The target is the bleomycin resistance protein from Microbacterium: MPLTIDEAKTLARSLRDSLPNGVDLSHGQSLDLLSRTLGFADWNELAAQYKQPGFGPAMPVLRVFDVDLARSFYVDVLGFTIDFEYQFEPGLPTFLGVSRGDTSLGLSEHHGDGTPGSVVWVPTRNLDDYRSHVTRGAAGKLRPGIDRDAPGGPTMTIIDPFGNELRFCEPE

The starting design is an 80-residue minibinder: LSDIEEYIIDHFEKKGPKAVGKYIVFYLYDYRKKGYSADESIKLVYRRTQLFAENADGKAKEVLEQALEDLKNGKFKKYL

Co-folded model of the target and the binder:
Amino acid sequence: MPLTIDEAKTLARSLRDSLPNGVDLSHGQSLDLLSRTLGFADWNELAAQYKQPGFGPAMPVLRVFDVDLARSFYVDVLGFTIDFEYQFEPGLPTFLGVSRGDTSLGLSEHHGDGTPGSVVWVPTRNLDDYRSHVTRGAAGKLRPGIDRDAPGGPTMTIIDPFGNELRFCEPE
Amino acid sequence: LSDIEEYIIDHFEKKGPKAVGKYIVFYLYDYRKKGYSADESIKLVYRRTQLFAENADGKAKEVLEQALEDLKNGKFKKYL
């Protein structure tokens, strides 16, 4: 998770306040020290990064035809949490935002929000346990396997009711 | 019958004609977007829906068979 510039200044102040008695750093020295621990040459270099455009995690948008079906599959089977639901007007297509860990997905009934049958690659820890979770959540209706010879590491592929493909991979 | 098709059929059983209608409209739009004519899109969605009906029983089958009739009778033409 990237620090904001205010968070970095707060950490520099905390670092300064945590020093043993008899050690005295200026504000500028504390900023430079923090910057070096974060992999920058000095505060000027770190602060310059905050002037650059930056990205957070992407949220892929997947086409779905039925928000009730999407809700039951993604929450009850895949173990995602609903973060928000948006409907521009009553009777119009619904957009669900769901997440699990660092993965966020949009689930859209709107025709213009992409092509059906998207593929999403999801880095996953503890893939064997997650497979057991999915199998239980599907009440045995889904029994996905793990391809242990897949490029990049063991991979469990799940196709949702809308034809979207989720590849849960434990990276090697 | 694939695991995900069974999951979808269970959904049609529980939610009835509205769910099947949403499914139909979704694929009609998708085929039209891919360049199929209105007539071709109806034919393709009819075939997809027919396959679900062949693999369903009970209420889900009844709902799917009504949807096949609705496709033939032009109920979904307004989505083309």

The binder's first helix lies along the target's Leu69, Ser72, Phe73, Val77 and Pro161, with Asp66 and Asp68 toward one end and Lys141, Leu142 and Arg143 toward the other. Its second helix covers the target's Arg63, Val64, Phe65 and Pro116, near His111. Every structure and outcome here is a prediction, so real binding may differ. Each candidate mutates the working design, the best binder up to that point.

The first candidate is Asp10Glu + Lys22Glu + Tyr23Phe + Tyr29Lys. The old residues, in order, form a salt bridge with the target's Lys141, lie against Asp66, rest on Phe65 and graze His111. The predicted outcome is a large loss of binding. The model finds no convincing placement, though a new acid beside Asp66 is a plausible source of repulsion.

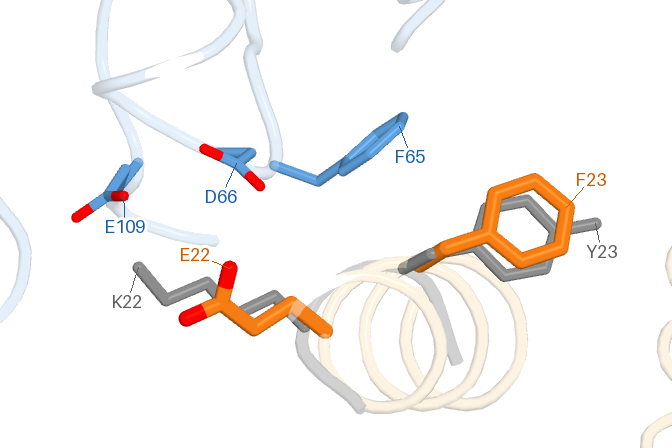
Lys22Glu and Tyr23Phe near the target's Phe65 and Asp66, with old side chains gray, new ones orange and target residues blue. Each close-up shows one of several predicted models, with close polar atoms joined by dashes; the description keeps to bonds found in a majority of the models.

Lys22Asn + Tyr29Phe changes the lysine against the target's Asp66 and the tyrosine brushing His111. Predicted recognition is poorer than in the working design. Asn22 shifts to Phe65, Phe29 leans on His111, and the binder's Lys15 gains a salt bridge to Asp68. Removing a positive charge near Asp66 may outweigh those gains.

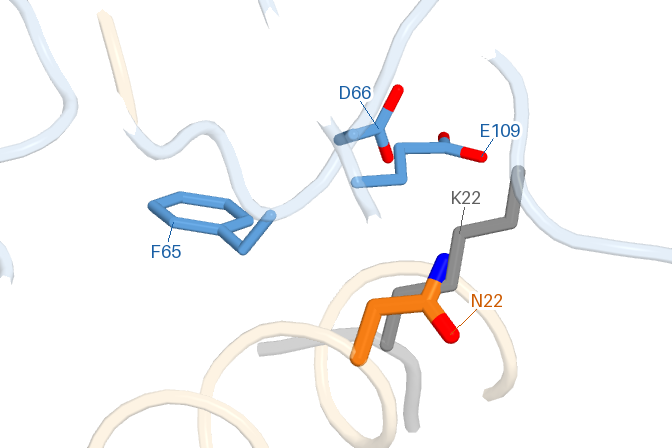
Lys22Asn beside the target's Phe65 and Asp66.

Next comes Tyr7Asn + Ile8Val + His11Tyr + Tyr29Ser. Tyr7 covers the target's Leu69, Phe73, Val77 and Pro161 and hydrogen-bonds to Ser72, while Ile8 touches Pro161. His11 hydrogen-bonds to Asp66 and meets Asp68 and Leu69, and Tyr29 skims His111. The predicted call is far worse. No reliable complex emerges, perhaps because a small, polar asparagine cannot cover the tyrosine's greasy patch.

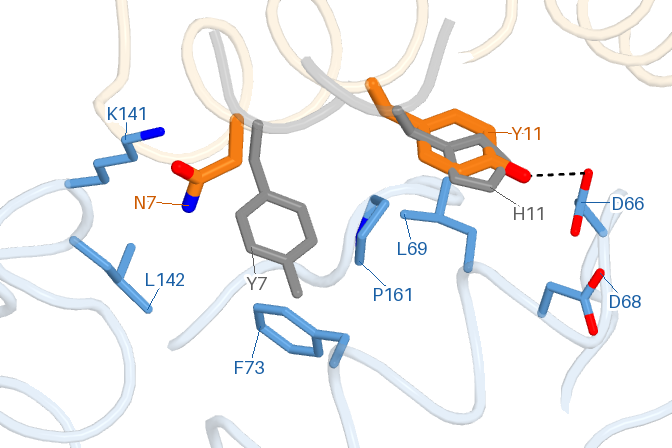
Tyr7Asn and His11Tyr with the target's Asp66, Leu69, Phe73 and Pro161.

Asp10Glu + Phe26Met alters the partner of the target's Lys141 and the ring seated among Arg63, Val64, Phe65 and Pro116. The result is a predicted loss of binding. Glu10 keeps the salt bridge and also lies against Lys141, but Met26 misses Val64. A flexible chain probably fills this spot less well than a flat ring.

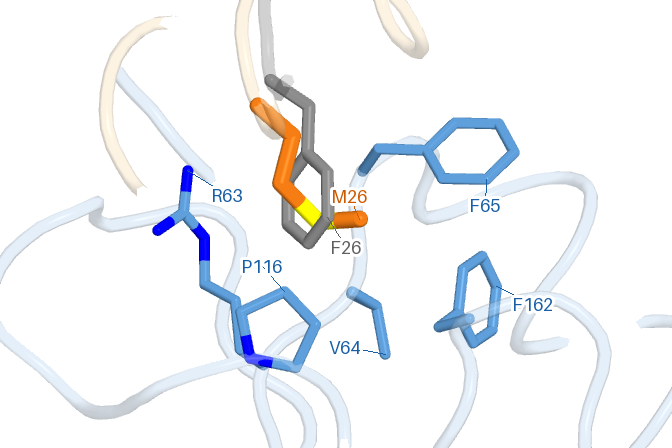
Phe26Met among the target's Arg63, Val64, Phe65 and Pro116.

In Asp3Glu + Tyr23Phe + Lys33Asp + Lys61Arg, the old Asp3 touches the target's Lys141 and Leu142, and Tyr23 rests on Phe65. Lys33 sits near the like-charged Arg63, and Lys61, in the fourth helix, has no lasting target contact. Modelled recognition improves, and this becomes the working design.

The longer Glu3 adds a hydrogen bond to the backbone of the target's Arg143, and Asp33 makes one to His111. Phe23 stays on Phe65, and Arg61 remains out of contact. The new bonds and relief of charge repulsion are likely contributors, though no mutation can be credited alone.

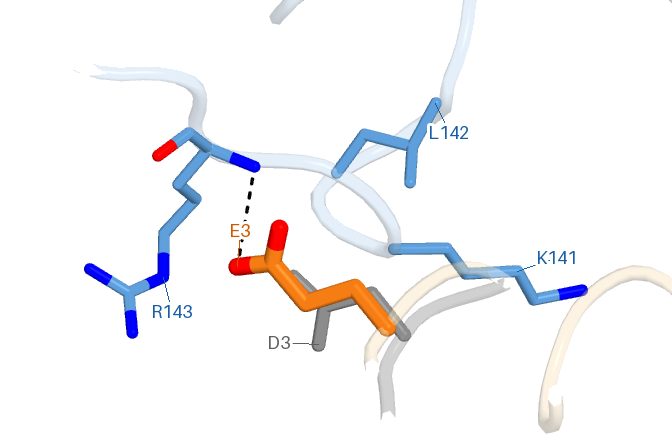
Asp3Glu beside the target's Lys141, Leu142 and Arg143.

Tyr7Asp + Asp10Arg + Phe26Leu + Tyr27His replaces the ring over the target's Phe73, the acid paired with Lys141, the ring by Val64 and a tyrosine just reaching Phe162. The computed verdict is much worse, and the binder's position is unresolved. An acid on a hydrophobic patch and an arginine facing a lysine could each hurt.

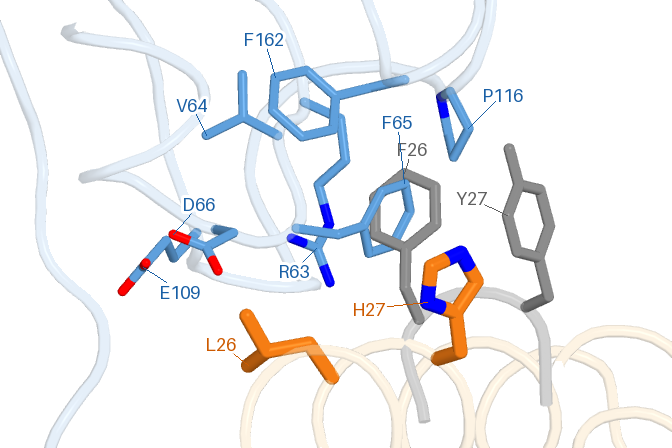
Phe26Leu and Tyr27His near the target's Val64, Phe65, Pro116 and Phe162.

Tyr7Phe + Asp10Glu + Phe23Tyr + Phe26Met removes the hydroxyl bonded to the target's Ser72 and revisits the residues on Lys141, Phe65 and Val64. The expected outcome is a steep drop in binding. Glu10 and Tyr23 keep their partners, and Met26 again misses Val64. Phe7 holds Phe73 and Val77 but loses Ser72, Leu69 and Pro161, suggesting that the hydroxyl helps position the ring.

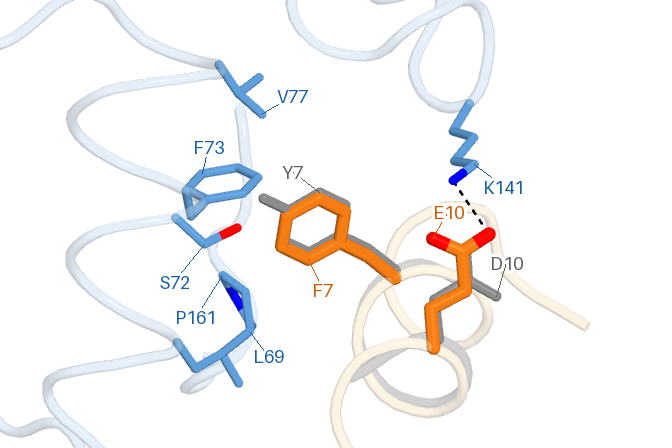
Tyr7Phe and Asp10Glu with the target's Leu69, Ser72, Phe73 and Lys141.

Ile8Val + Tyr29Trp changes the residue on the target's Pro161 and a ring that now rests on His111. Predicted recognition is better, and both mutations join the working design. Val8 still reaches Pro161, Trp29 lies on His111, and the binder's Asp33 now nestles against that histidine too. The broader indole may give a snugger fit, but its effect is not separated from the valine's.

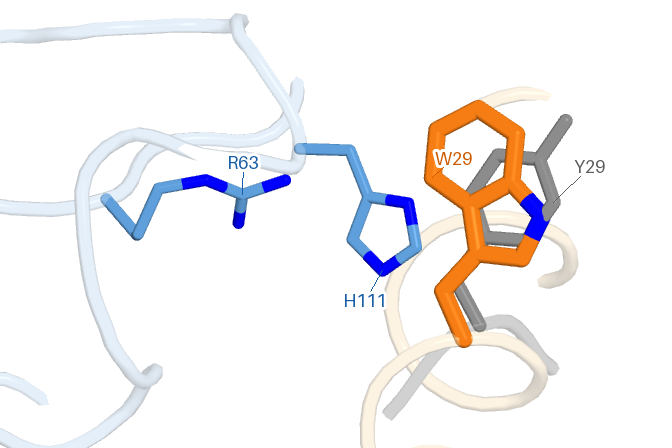
Tyr29Trp near the target's His111 and Arg63.

Glu3Val + Asp30Ser swaps the acid bonded to the target's Arg143 backbone and the one resting on Pro116. The predicted call is far worse. Val3 still touches Lys141 and Leu142 but cannot make the hydrogen bond, while Ser30 stays on Pro116. The binder's Ile4 gains Ile159 and its Arg32 bonds to His111, yet Tyr7 loses Leu69, Ser72 and Phe73. The first helix seems to have slipped.

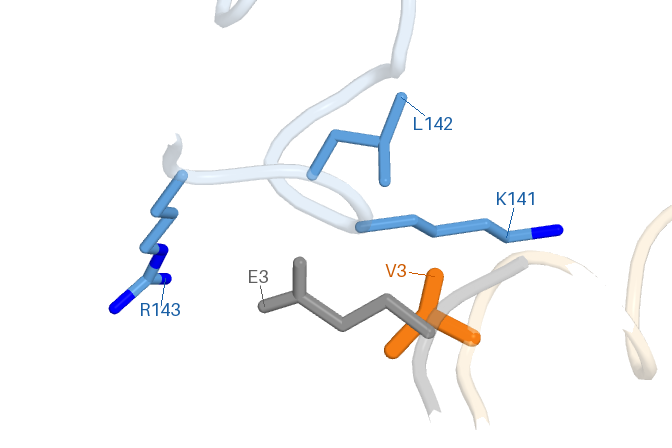
Glu3Val beside the target's Lys141, Leu142 and Arg143.

Ala19Asn + Phe26Trp enlarges an alanine at the edge of the target's Asp66 and the ring between Arg63 and Pro116. A large loss of binding is predicted. With no trustworthy structure the cause is uncertain, but tryptophan may be too bulky here.

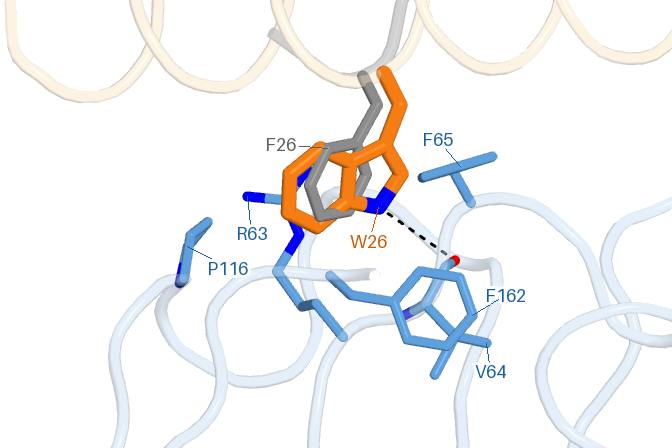
Phe26Trp among the target's Arg63, Val64, Phe65 and Pro116.

His11Ala + Phe26Ile + Trp29Asn + Asp30Phe changes the residues that meet the target's Asp66, Val64, His111 and Pro116, respectively. Modelled recognition is far poorer, and the binder finds no settled position. Removing rings from both helices at once probably costs too much contact surface.

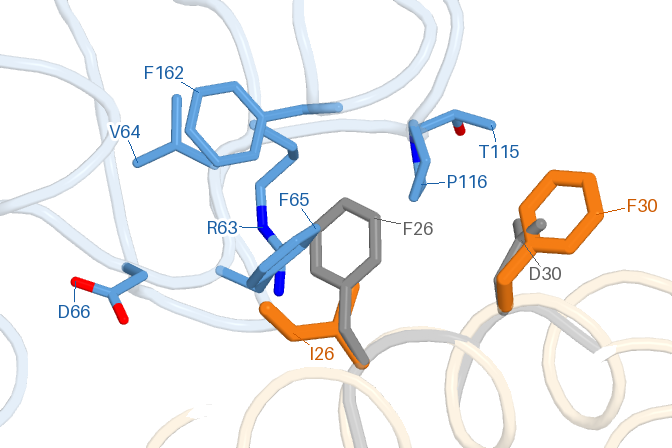
Phe26Ile and Asp30Phe, overlaid on the working design's pose, near the target's Phe65 and Pro116.

Glu3Lys + Phe23Leu reverses the charge beside the target's Lys141, Leu142 and Arg143 and replaces the ring on Phe65. The computed verdict is worse. Leu23 keeps Phe65, but Lys3 touches only Lys141, and the binder's Asp33 no longer lies snug against His111. A lysine cannot accept the backbone hydrogen bond and is probably unwelcome among positive neighbors.

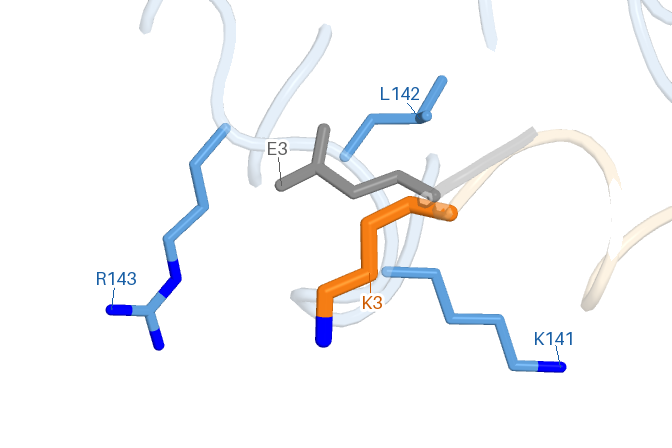
Glu3Lys beside the target's Lys141, Leu142 and Arg143.

In Glu3Gln + Tyr7His + Lys15Arg + Phe23Ser, the old residues engage the target's Arg143 backbone, the patch around Phe73, Asp68 (by a salt bridge) and Phe65. The predicted outcome is a severe loss of binding. The model cannot place the binder with any certainty, possibly because smaller, more polar residues at 7 and 23 leave hydrophobic surface uncovered.

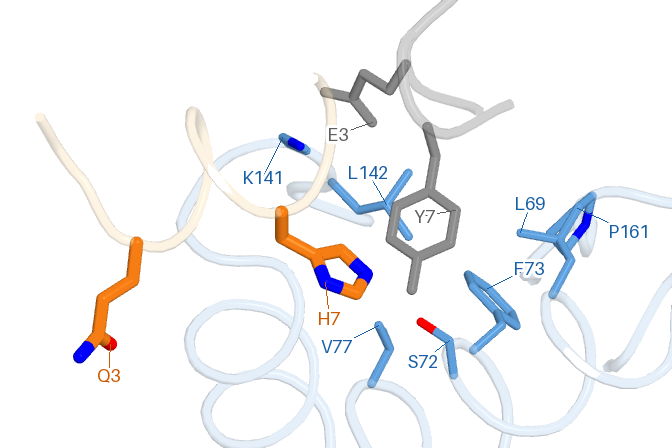
Tyr7His and Glu3Gln, overlaid on the working design's pose, near the target's Ser72, Phe73 and Lys141.

Next is Ile4Leu + His11Gly + Ala19Leu + Asp33Phe. Ile4 sits among the target's Phe73, Leu142, Asp160 and Pro161, His11 bonds to Asp66, Ala19 grazes Asp66, and Asp33 bonds to His111. Expected recognition falls far below the working design's.

Leu4 trades Phe73 and Leu142 for Ile159, Gly11 loses steady contact, and Phe33 moves to Thr115. Leu19 meets Phe65 and Asp66, and the binder's Lys15 and Lys22 form salt bridges with Asp66. These gains apparently cannot replace the lost hydrogen bonds and packing, and glycine may also loosen the helix.

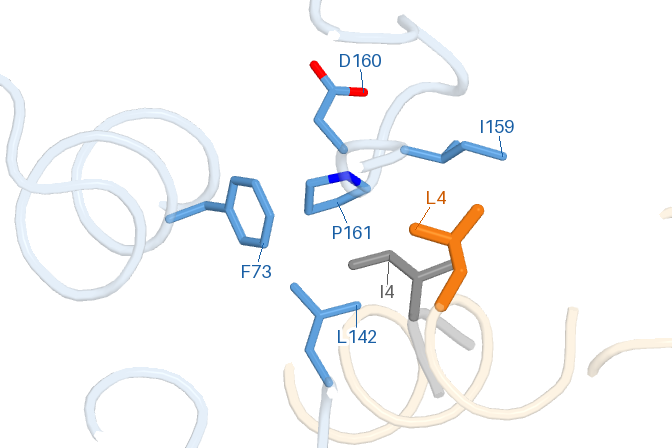
Ile4Leu among the target's Phe73, Leu142, Ile159 and Pro161.

His11Arg + Asp33Asn changes the hydrogen-bond partners of the target's Asp66 and His111. The predicted call is much worse. Arg11 forms attractive-looking salt bridges with Asp66 and Asp68, but Asn33 loses its hold on the target. The binder's Glu3 also lets go of Arg143, and Tyr7 of Leu69 and Ser72. The long arginine may reach its partners at the cost of displacing the helix.

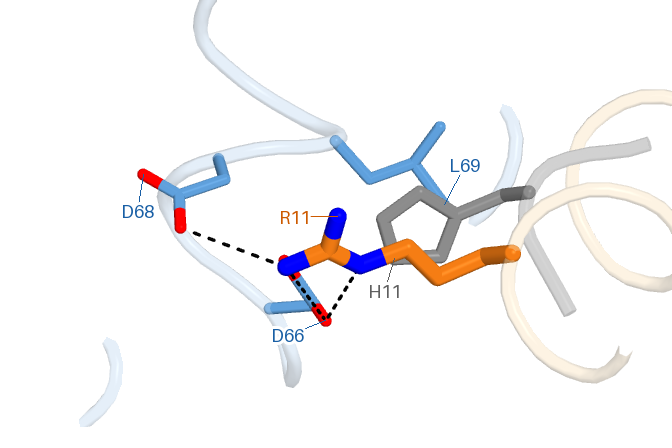
His11Arg beside the target's Asp66, Asp68 and Leu69.

Ile4Tyr + Tyr7Ile + Val8Ile + Trp29Ser changes the two residues on the target's Phe73, the valine on Pro161 and the indole on His111. The outcome is a large predicted loss of binding. Tyr4 touches only Ile159 and Pro161, while Ile7 keeps Phe73 but turns toward Lys141 and Leu142. Ile8 stays on Pro161 and Ser29 hydrogen-bonds to His111, but the binder's Phe26 loses Val64 and Asp33 sits less closely against His111. Swapping the ring and the branched residue appears to upset the fit.

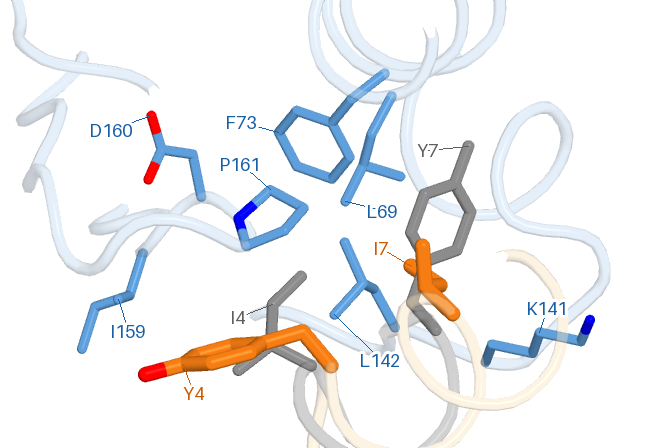
Tyr7Ile and Ile4Tyr with the target's Leu69, Phe73, Leu142 and Pro161.

The best design overall carries Asp3Glu + Ile8Val + Tyr23Phe + Tyr29Trp + Lys33Asp + Lys61Arg. It is predicted to bind far better than the start, with a confidently modelled interface: LSEIEEYVIDHFEKKGPKAVGKFIVFYLWDYRDKGYSADESIKLVYRRTQLFAENADGKAREVLEQALEDLKNGKFKKYL

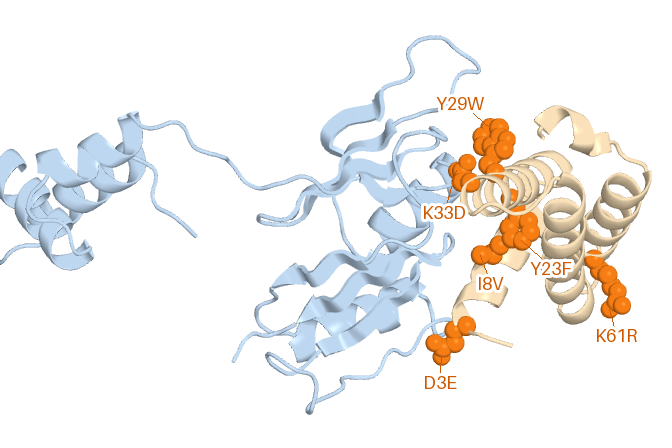
The final complex, with the target pale blue, the binder pale orange and side chains that differ from the start as orange spheres.

On the binder's first helix, the predictions favor branched hydrophobic residues at 4 and 8 against the target's Pro161, and tyrosine at 7 to cover Leu69, Phe73 and Val77 while bonding to Ser72. Polar contacts frame that core: Glu3 to the Arg143 backbone, an acid at 10 to Lys141, His11 to Asp66 and Lys15 to Asp68.

On the second helix, they favor Lys22 by the target's Asp66, Phe23 on Phe65, Phe26 between Val64 and Pro116, Asp30 on Pro116, and Trp29 with Asp33 at His111. Because mutations came in groups, each preference is an inference. The predictions argue against replacing Tyr7, His11 or Phe26, putting positive charge near the target's Lys141 or Arg63, and gaining salt bridges at the expense of the first helix's fit.